The surface that the binder covers is a patch of β-strands and adjoining loops on the secretion system C-terminal sorting domain-containing protein of Epilithonimonas. The binder is a nanobody of 118 residues, whose variable loops are called CDR1, CDR2 and CDR3. All structures and binding outcomes here are computed, and none has been checked by experiment.

Target sequence, possibly one domain of the protein: MAIVKIFPNPVQDYVNIESEKNFIAYEIIDGSGKSILNKDFKSPKIDISNLKTGVYFIKLKSLSNETNVVKFIKK

Starting nanobody: QVQLVESGGGLVQAGGSLRLSCVVSGSISSIYVLGWYRQAPGKQRELVAAISNSGKIHYVDSVKGRFTISKDNAKKTVYLQMNSLKPEDTADYFCNLADLERGFREVWGQGTQVTVSS

Predicted structure:
């Protein structure tokens, strides 16, 4: 079982992802279940400065065929 | 609408080599993973190797140094070069496409059998 930590939470501009896994893509989903964006995972520091305040989920996909979902709060 | 067709399986003696091919037809998103999985009789399907749209590669430990995954973007084809084959590699081999722009949806091929005799 791999642990994925995100910080800060709540977050203003940048979400940092900490994990042993090699992620290749992420998807951000808003509180209503709407997909907001999908991008290559090129950096563990993700710019969310353009999101509205609210609750979000980030789905992270690894090359080892694992998917992790983590909740964050945009302030 | 996306289809995957595997080929290149067969019977081979231990220590031998085979090259599997998987041809992708239809439209593929710009962010994806192509992979090879295998399933031996009575066992669960397991990942063997994967390659991303950007060329990042992952192998499971049991095949590292023996198997090589590669892709040809112009031919929309992913390959698995299998060297130093062992009887334990006997399985049905499946190509998989994970579309990372469409909810991480997966598409599977129908498989190609690899049998390694001792």
């Amino acid at each position: 079982m791999a642990i994925v930590k995100i910080f800060p939470n709540p977050v203003q501009d940048y979400v940092n992802i900490e994990s042993e896994k090699n992620f290749i893509a992420y998807e951000i989903i808003d509180g209503s279940g709407k997909s907001i964006l999908n991008k290559d995972f090129k950096s563990p520091k993700i710019d969310i400065s353009n999101l509205k305040t609210g609750v979000y989920f980030i789905k992270l996909k690894s090359l080892s065929n694992e998917t992790n979902v983590v909740k964050f709060i945009k302030k | 609408q996306v289809q995957l067709v595997e080929s290149g399986g067969g019977l081979v003696q231990a220590g031998g080599s085979l090259r599997l091919s998987c041809v992708v037809s239809g439209s593929i998103s710009s962010i994806y993973v192509l992979g090879w999985y295998r399933q031996a009789p009575g066992k669960q399907r397991e990942l063997v190797a994967a390659i991303s749209n950007s060329g990042k590669i992952h192998y499971v430990d049991s095949v590292k140094g023996r198997f090589t995954i590669s892709k040809d973007n112009a031919k929309k084809t992913v390959y698995l070069q299998m060297n130093s084959l062992k009887p334990e590699d006997t399985a049905d081999y499946f190509c998989n496409l994970a579309d990372l722009e469409r909810g991480f949806r997966e598409v599977w091929g129908q498989g190609t059998q690899v049998t390694v005799s001792s």

Residues are numbered sequentially along each chain, not by an antibody scheme. Every mutation is in the nanobody, and each candidate is compared with the parent sequence, the best design so far. The first parent is the starting nanobody, which cannot be placed on the target with confidence.

## Candidate 1

The Lys56→Arg + Glu101→Gly variant is one to drop: it is predicted to bind the target worse. It keeps a positive charge in CDR2 and removes a negative one from CDR3. Neither it nor the parent has a reliable binding mode, so contacts cannot explain the decline.

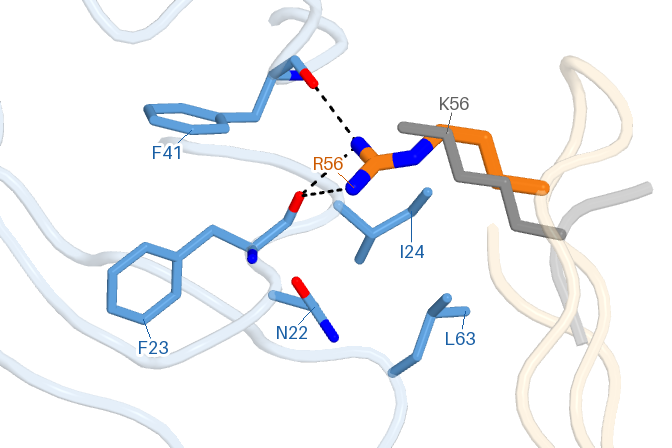
Lys56→Arg near the target's Ile24, Phe41 and Leu63, with the old side chain gray, the new one orange and target residues blue. Throughout, dashed lines are the polar contacts of just the one model drawn; the description keeps to bonds found in a majority of the models.

## Candidate 2

For the Leu100→Ile + Phe104→Tyr variant, the predicted strength of binding shrinks. Both CDR3 mutations are conservative, moving a branch point and adding a ring hydroxyl. The placement remains uncertain, offering no structural explanation.

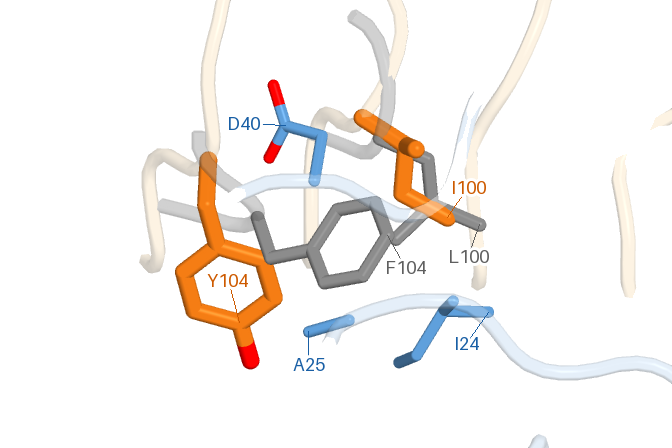
Leu100→Ile + Phe104→Tyr with the target's Ile24, Ala25 and Asp40, the old binder superimposed on the new pose.

## Candidate 3

Versus the parent sequence, Lys56→Trp + Gly103→His is expected to bind worse. Aromatic rings replace a flexible amine in CDR2 and a glycine in CDR3, but no dependable interface emerges. The parent stays.

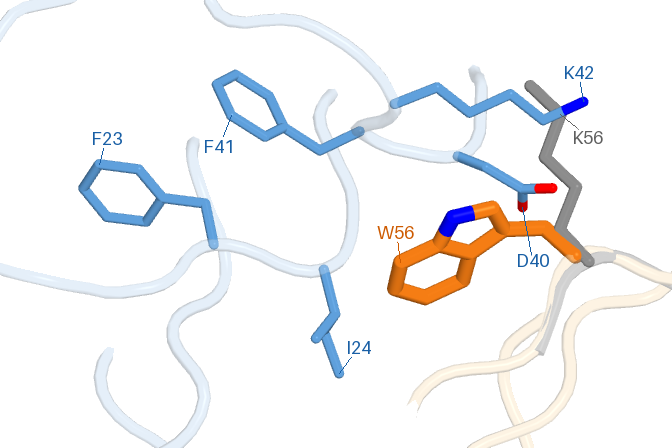
Lys56→Trp with the target's Phe23, Ile24 and Phe41, the old binder overlaid on the new pose.

## Candidate 4

Following Ile57→Asp, the modelled complex shows impaired binding. A hydrophobic CDR2 side chain becomes short and acidic. With no trustworthy placement before or after, the cause is unknown.

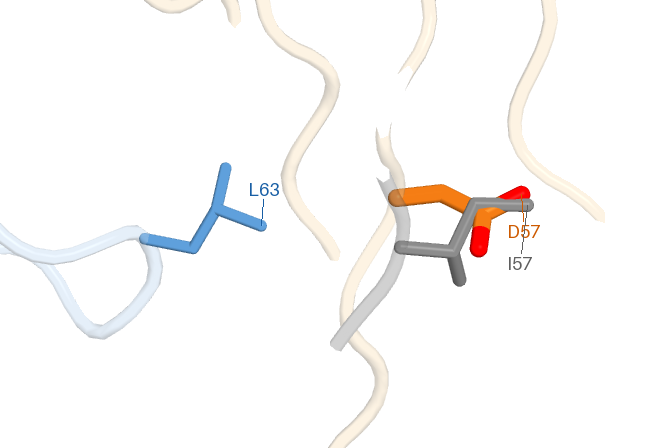
Ile57→Asp shown with the target's Leu63.

## Candidate 5

Predicted binding after Glu101→Gly + Arg102→Pro is stronger, and the nanobody now has a defined position on the target. In CDR3, Pro102 rests against the target's Asn38, which Gly101 just grazes.

Glycine permits unusual backbone angles and proline restricts them, so together they may favor a turn that fits this strand. Gly101 brought no gain alongside Arg56 in candidate 1, but neither mutation is tested alone. Both enter the new parent sequence.

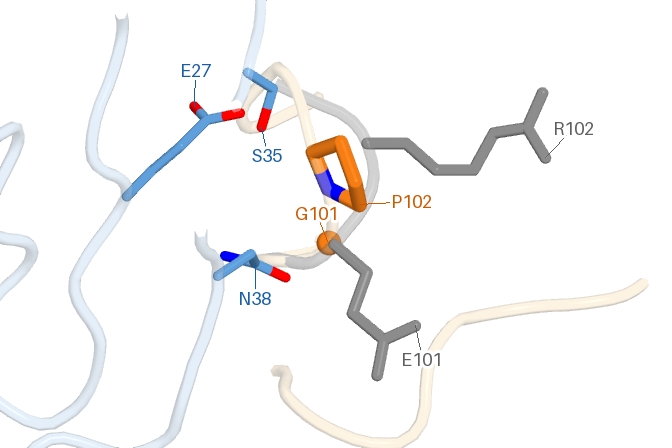
Glu101→Gly + Arg102→Pro beside the target's Glu27, Ser35 and Asn38.

## Candidate 6

The Tyr32→Asn + Lys56→Leu variant is discarded, with far worse predicted binding. In the parent, Tyr32 of CDR1 brushes the target's Ile24, and Lys56 brushes the target's Ile24 and Leu63. The variant has no reliable placement, a larger effect than such light contacts explain.

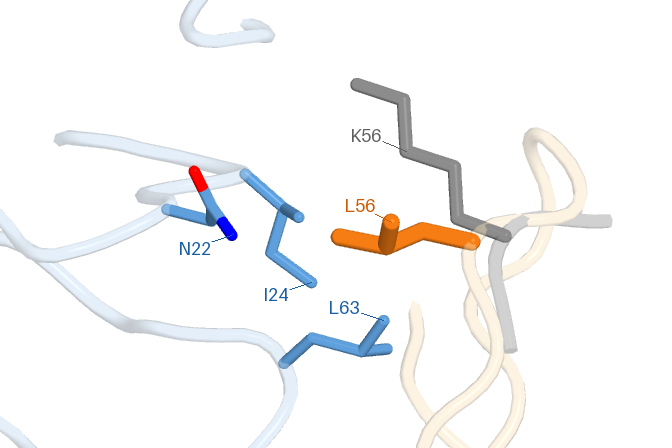
Lys56→Leu near the target's Asn22, Ile24 and Leu63, the variant overlaid on the earlier pose.

## Candidate 7

For the Ile31→Gly variant, computed binding strength falls sharply. Ile31, in CDR1, lies against the target's Lys39 and Asp40, and with glycine the binding mode is no longer defined. Even charged residues have nonpolar carbons to pack against. Removing the side chain probably forfeits that packing and may also loosen the loop.

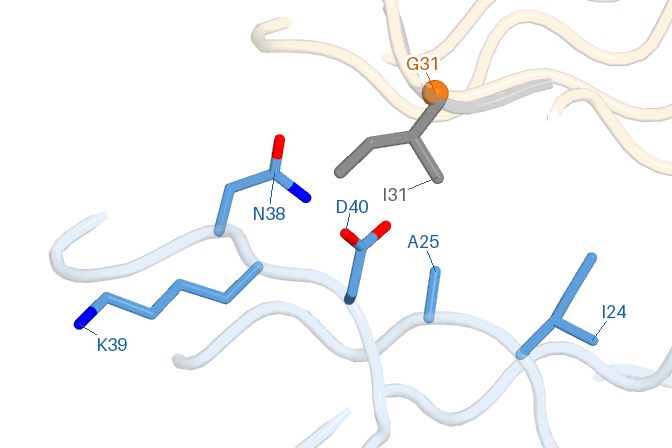
Ile31→Gly near the target's Asn38, Lys39 and Asp40, the variant superimposed on the earlier pose.

## Candidate 8

Versus the parent sequence, Pro102→Ile is predicted to bind far worse. Proline sits against the target's Asn38, whereas the isoleucine variant cannot be positioned reliably. Isoleucine is also nonpolar, so the likely asset is proline's compact ring and constrained backbone, which the original arginine lacked too.

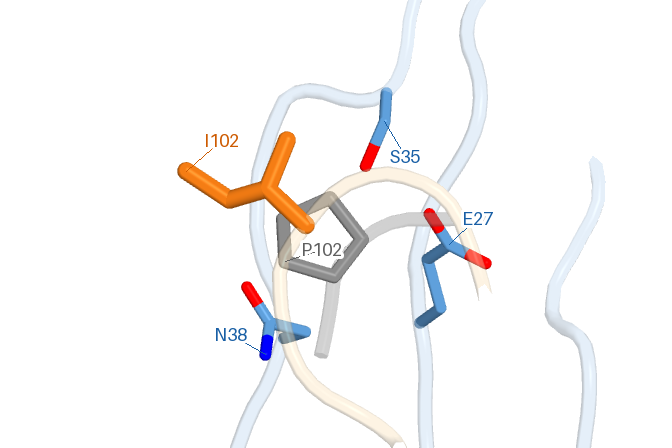
Pro102→Ile with the target's Glu27, Ser35 and Asn38.

## Candidate 9

Following Ile31→Lys + Gly103→Thr, the complex shows greatly impaired binding in the model, and its geometry becomes uncertain. The parent packs Ile31 against the target's Lys39 and Asp40, while the backbone of Gly103 hydrogen-bonds to the target's Glu27 and Lys59. Lysine could in principle pair with that aspartate, but no benefit appears. Either mutation could be responsible.

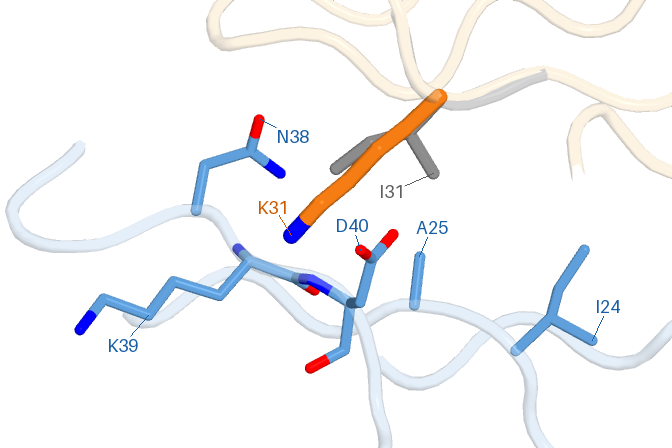
Ile31→Lys near the target's Lys39 and Asp40, the variant laid over the earlier pose.

## Candidate 10

Binding after Phe104→Met is expected to be much weaker. The CDR3 phenylalanine lies across the target's Ala25, Tyr26, Glu27, Lys59 and Lys61, on two strands. With methionine, no clear binding mode survives. A flexible hydrophobic chain apparently cannot replace a broad, rigid ring here.

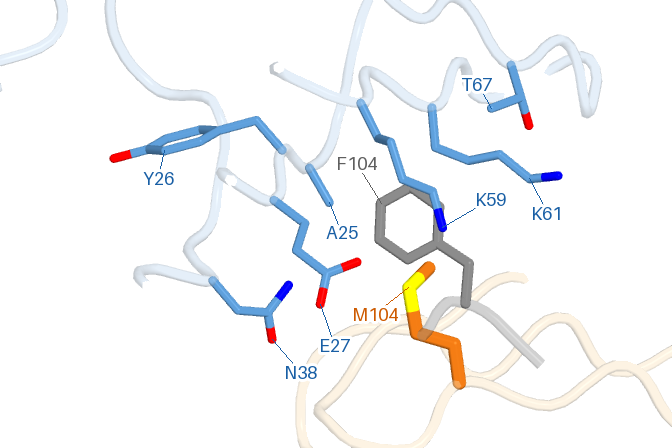
Phe104→Met among the target's Ala25, Tyr26, Glu27, Lys59 and Lys61, the variant overlaid on the earlier pose.

## Candidate 11

The Gly103→Trp variant is rejected, as it is predicted to bind far worse. Glycine's backbone hydrogen bonds to the target's Glu27 and Lys59 give way to an uncertain placement. Tryptophan has the same backbone atoms, but its side chain may block their approach or disfavor the loop's conformation.

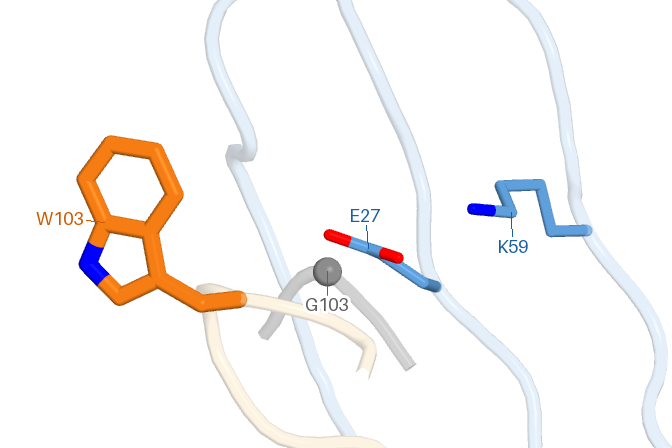
Gly103→Trp beside the target's Glu27 and Lys59.

## Candidate 12

For the Ile31→Leu + Phe104→His variant, modelled binding strength drops steeply, and no dependable complex remains. Leucine reshapes the side chain that meets the target's Lys39 and Asp40. Histidine offers a smaller, more polar ring to the strands that phenylalanine covers. Both could weaken packing, and their effects cannot be separated.

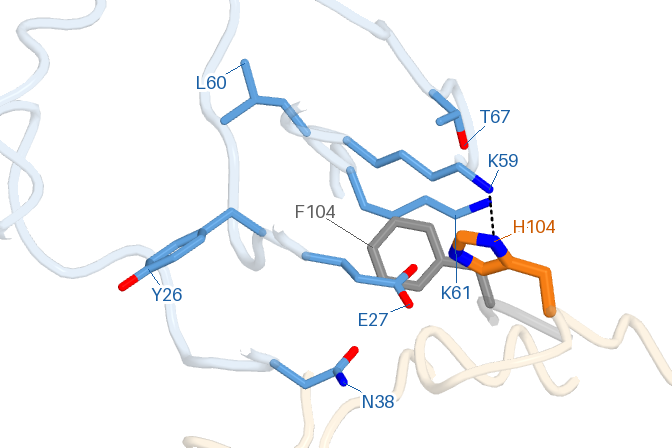
Phe104→His with the target's Tyr26, Glu27, Lys59 and Lys61.

## Candidate 13

Versus the parent sequence, Lys56→Tyr + Gly101→Arg binds far worse in the prediction and lacks a well-defined position. Lys56 only skims the target's Ile24 and Leu63, and Gly101 the target's Asn38, so lost contacts explain little. Arginine may disturb the turn next to Pro102, though tyrosine could equally be at fault.

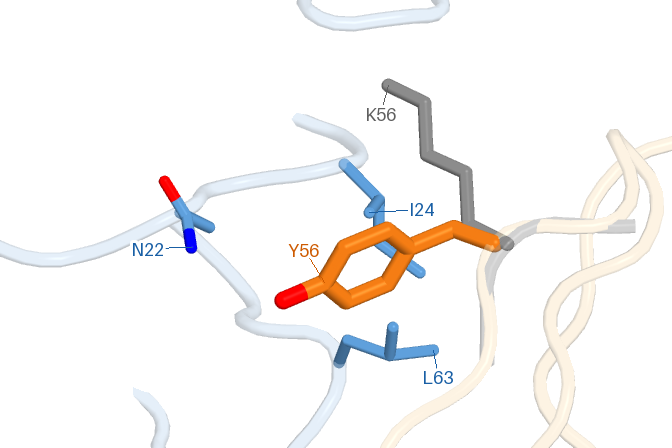
Lys56→Tyr near the target's Ile24 and Leu63, the variant superimposed on the earlier pose.

## Candidate 14

Following Ala98→Asn + Phe104→Trp, the computed complex shows improved binding. Ala98, in CDR3, makes only glancing contact with the target's Lys61 and Asn65, whereas Asn98 hydrogen-bonds to the latter. Trp104 keeps the phenylalanine's packing partners, extends to the target's Leu60 and hydrogen-bonds to the target's Asn38. Gly103 loses its backbone bond to the target's Lys59.

An amide suits a polar partner, and a larger ring covers more of the strands, so either mutation may contribute. Both are carried into the new parent sequence.

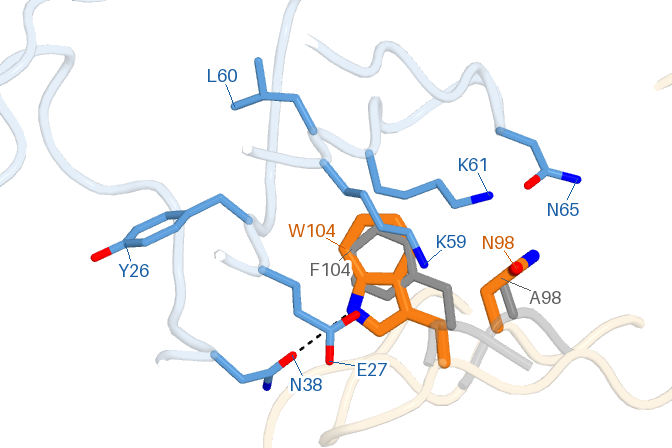
Ala98→Asn + Phe104→Trp with the target's Asn38, Leu60, Lys61 and Asn65.

## Candidate 15

Predicted binding after Ser52→Met + Gly103→Arg is much weaker. In the parent, Ser52 of CDR2 lightly touches the target's Leu63, and the Gly103 backbone bonds to the target's Glu27. The variant cannot be placed with confidence. Both mutations replace small residues with long ones, so crowding is plausible at either site.

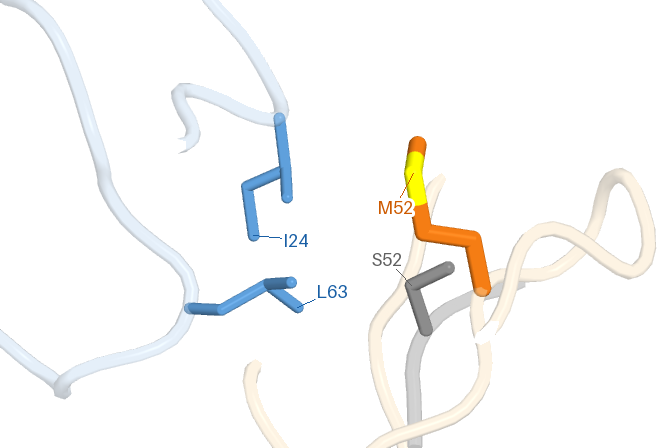
Ser52→Met near the target's Ile24 and Leu63.

## Candidate 16

The Gly101→Thr + Gly103→Arg variant is set aside, with far worse binding predicted. This time the complex stays defined. Thr101 grazes the target's Asn38, as glycine did. Arg103 merely brushes that asparagine, and the backbone bond to the target's Glu27 is gone, with no salt bridge to replace it.

Pro102 trades its packing on the target's Asn38 for a backbone hydrogen bond, and Trp104 loses contact with the target's Glu27. Replacing both glycines seems to shift the loop, disturbing neighbors that were not mutated.

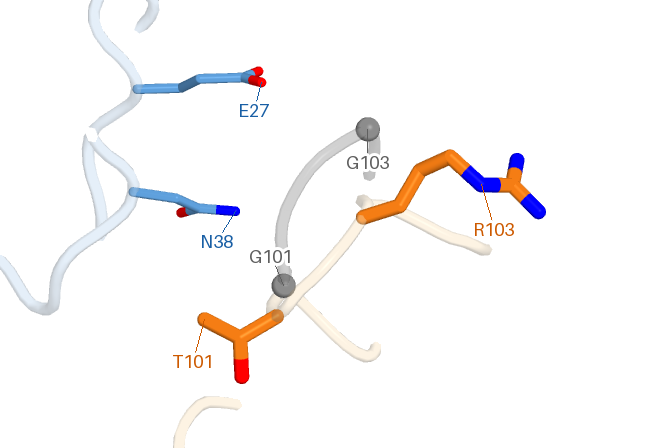
Gly101→Thr + Gly103→Arg beside the target's Glu27 and Asn38.

## Candidate 17

For the Trp104→Glu variant, the expected strength of binding declines greatly. Tryptophan's broad packing and its hydrogen bond to the target's Asn38 give way to an unreliable placement. The target's Lys59 and Lys61 might seem to invite an acid, but its Glu27 is also close. As with methionine, losing the aromatic surface is the likely cost.

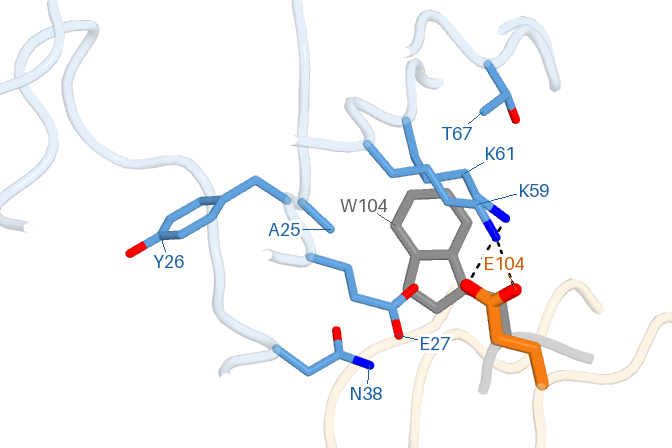
Trp104→Glu among the target's Tyr26, Glu27, Lys59 and Lys61.

## Candidate 18

Versus the parent sequence, Val33→Leu is predicted to bind far better, and it is kept. Valine, in CDR1, packs against the target's Ile24 and Leu63. Leucine retains both and reaches the target's Asn65. Elsewhere, Lys56 settles against the target's Leu63 and Asn98 gains a hydrogen bond to the target's Lys61, while Trp104 loses its bond to the target's Asn38.

One extra carbon probably fills this hydrophobic patch more completely and helps seat the neighboring loops. As the only mutation, it accounts for the gain.

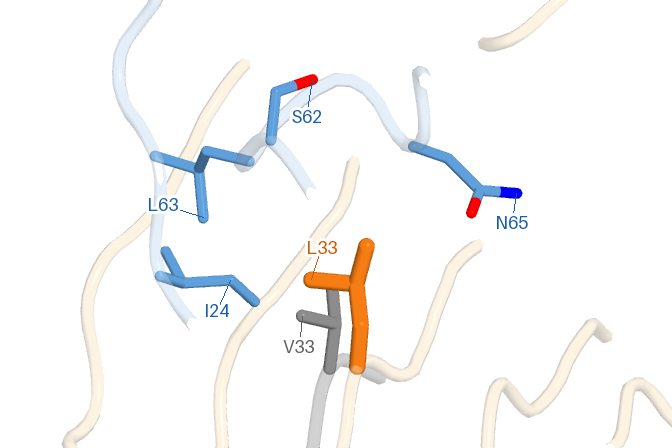
Val33→Leu with the target's Ile24, Leu63 and Asn65.

## What the target favors

Candidate 18 is the best design overall, with a confidently modelled interface and far better predicted binding than the start. It carries Val33→Leu + Ala98→Asn + Glu101→Gly + Arg102→Pro + Phe104→Trp.

Final nanobody: QVQLVESGGGLVQAGGSLRLSCVVSGSISSIYLLGWYRQAPGKQRELVAAISNSGKIHYVDSVKGRFTISKDNAKKTVYLQMNSLKPEDTADYFCNLNDLGPGWREVWGQGTQVTVSS

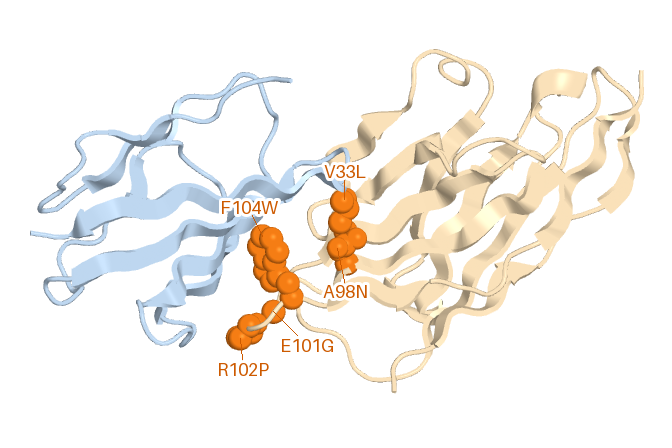
The whole final complex, with the target pale blue, the binder pale orange and side chains that differ from the start as orange spheres.

The predictions favor a large aromatic residue at binder position 104, lying across the target's Ala25 to Glu27 and Lys59 to Lys61. Before it, they favor Gly101, Pro102 and Gly103, which bring proline against the target's Asn38 and the loop backbone to the target's Glu27. The binder's Leu100 adds packing on the target's Ala25 and Lys61 and a backbone bond to its Asn38.

In CDR1, they favor leucine at 33 against the target's Ile24 and Leu63, and isoleucine at 31 against its Lys39 and Asp40. The binder's Ser52, Lys56, His58 and framework Leu47 extend the packing over the target's Ile24, Leu63 and Ser64. Polar side chains complete the modelled interface: the binder's Asn98, Glu106 and framework Tyr37 hydrogen-bond to the target's Asn65, Asn98 also to its Lys61, and Asn53 to its Asp40. Several of these positions are never varied, so their importance is inferred from contacts alone.

The predictions disfavor stripping the side chain from binder position 31, replacing the proline at 102, adding bulk at 103, or exchanging the ring at 104 for a flexible or acidic chain. Across these candidates, they reward close packing and a well-shaped CDR3 more than new charges placed near opposite ones.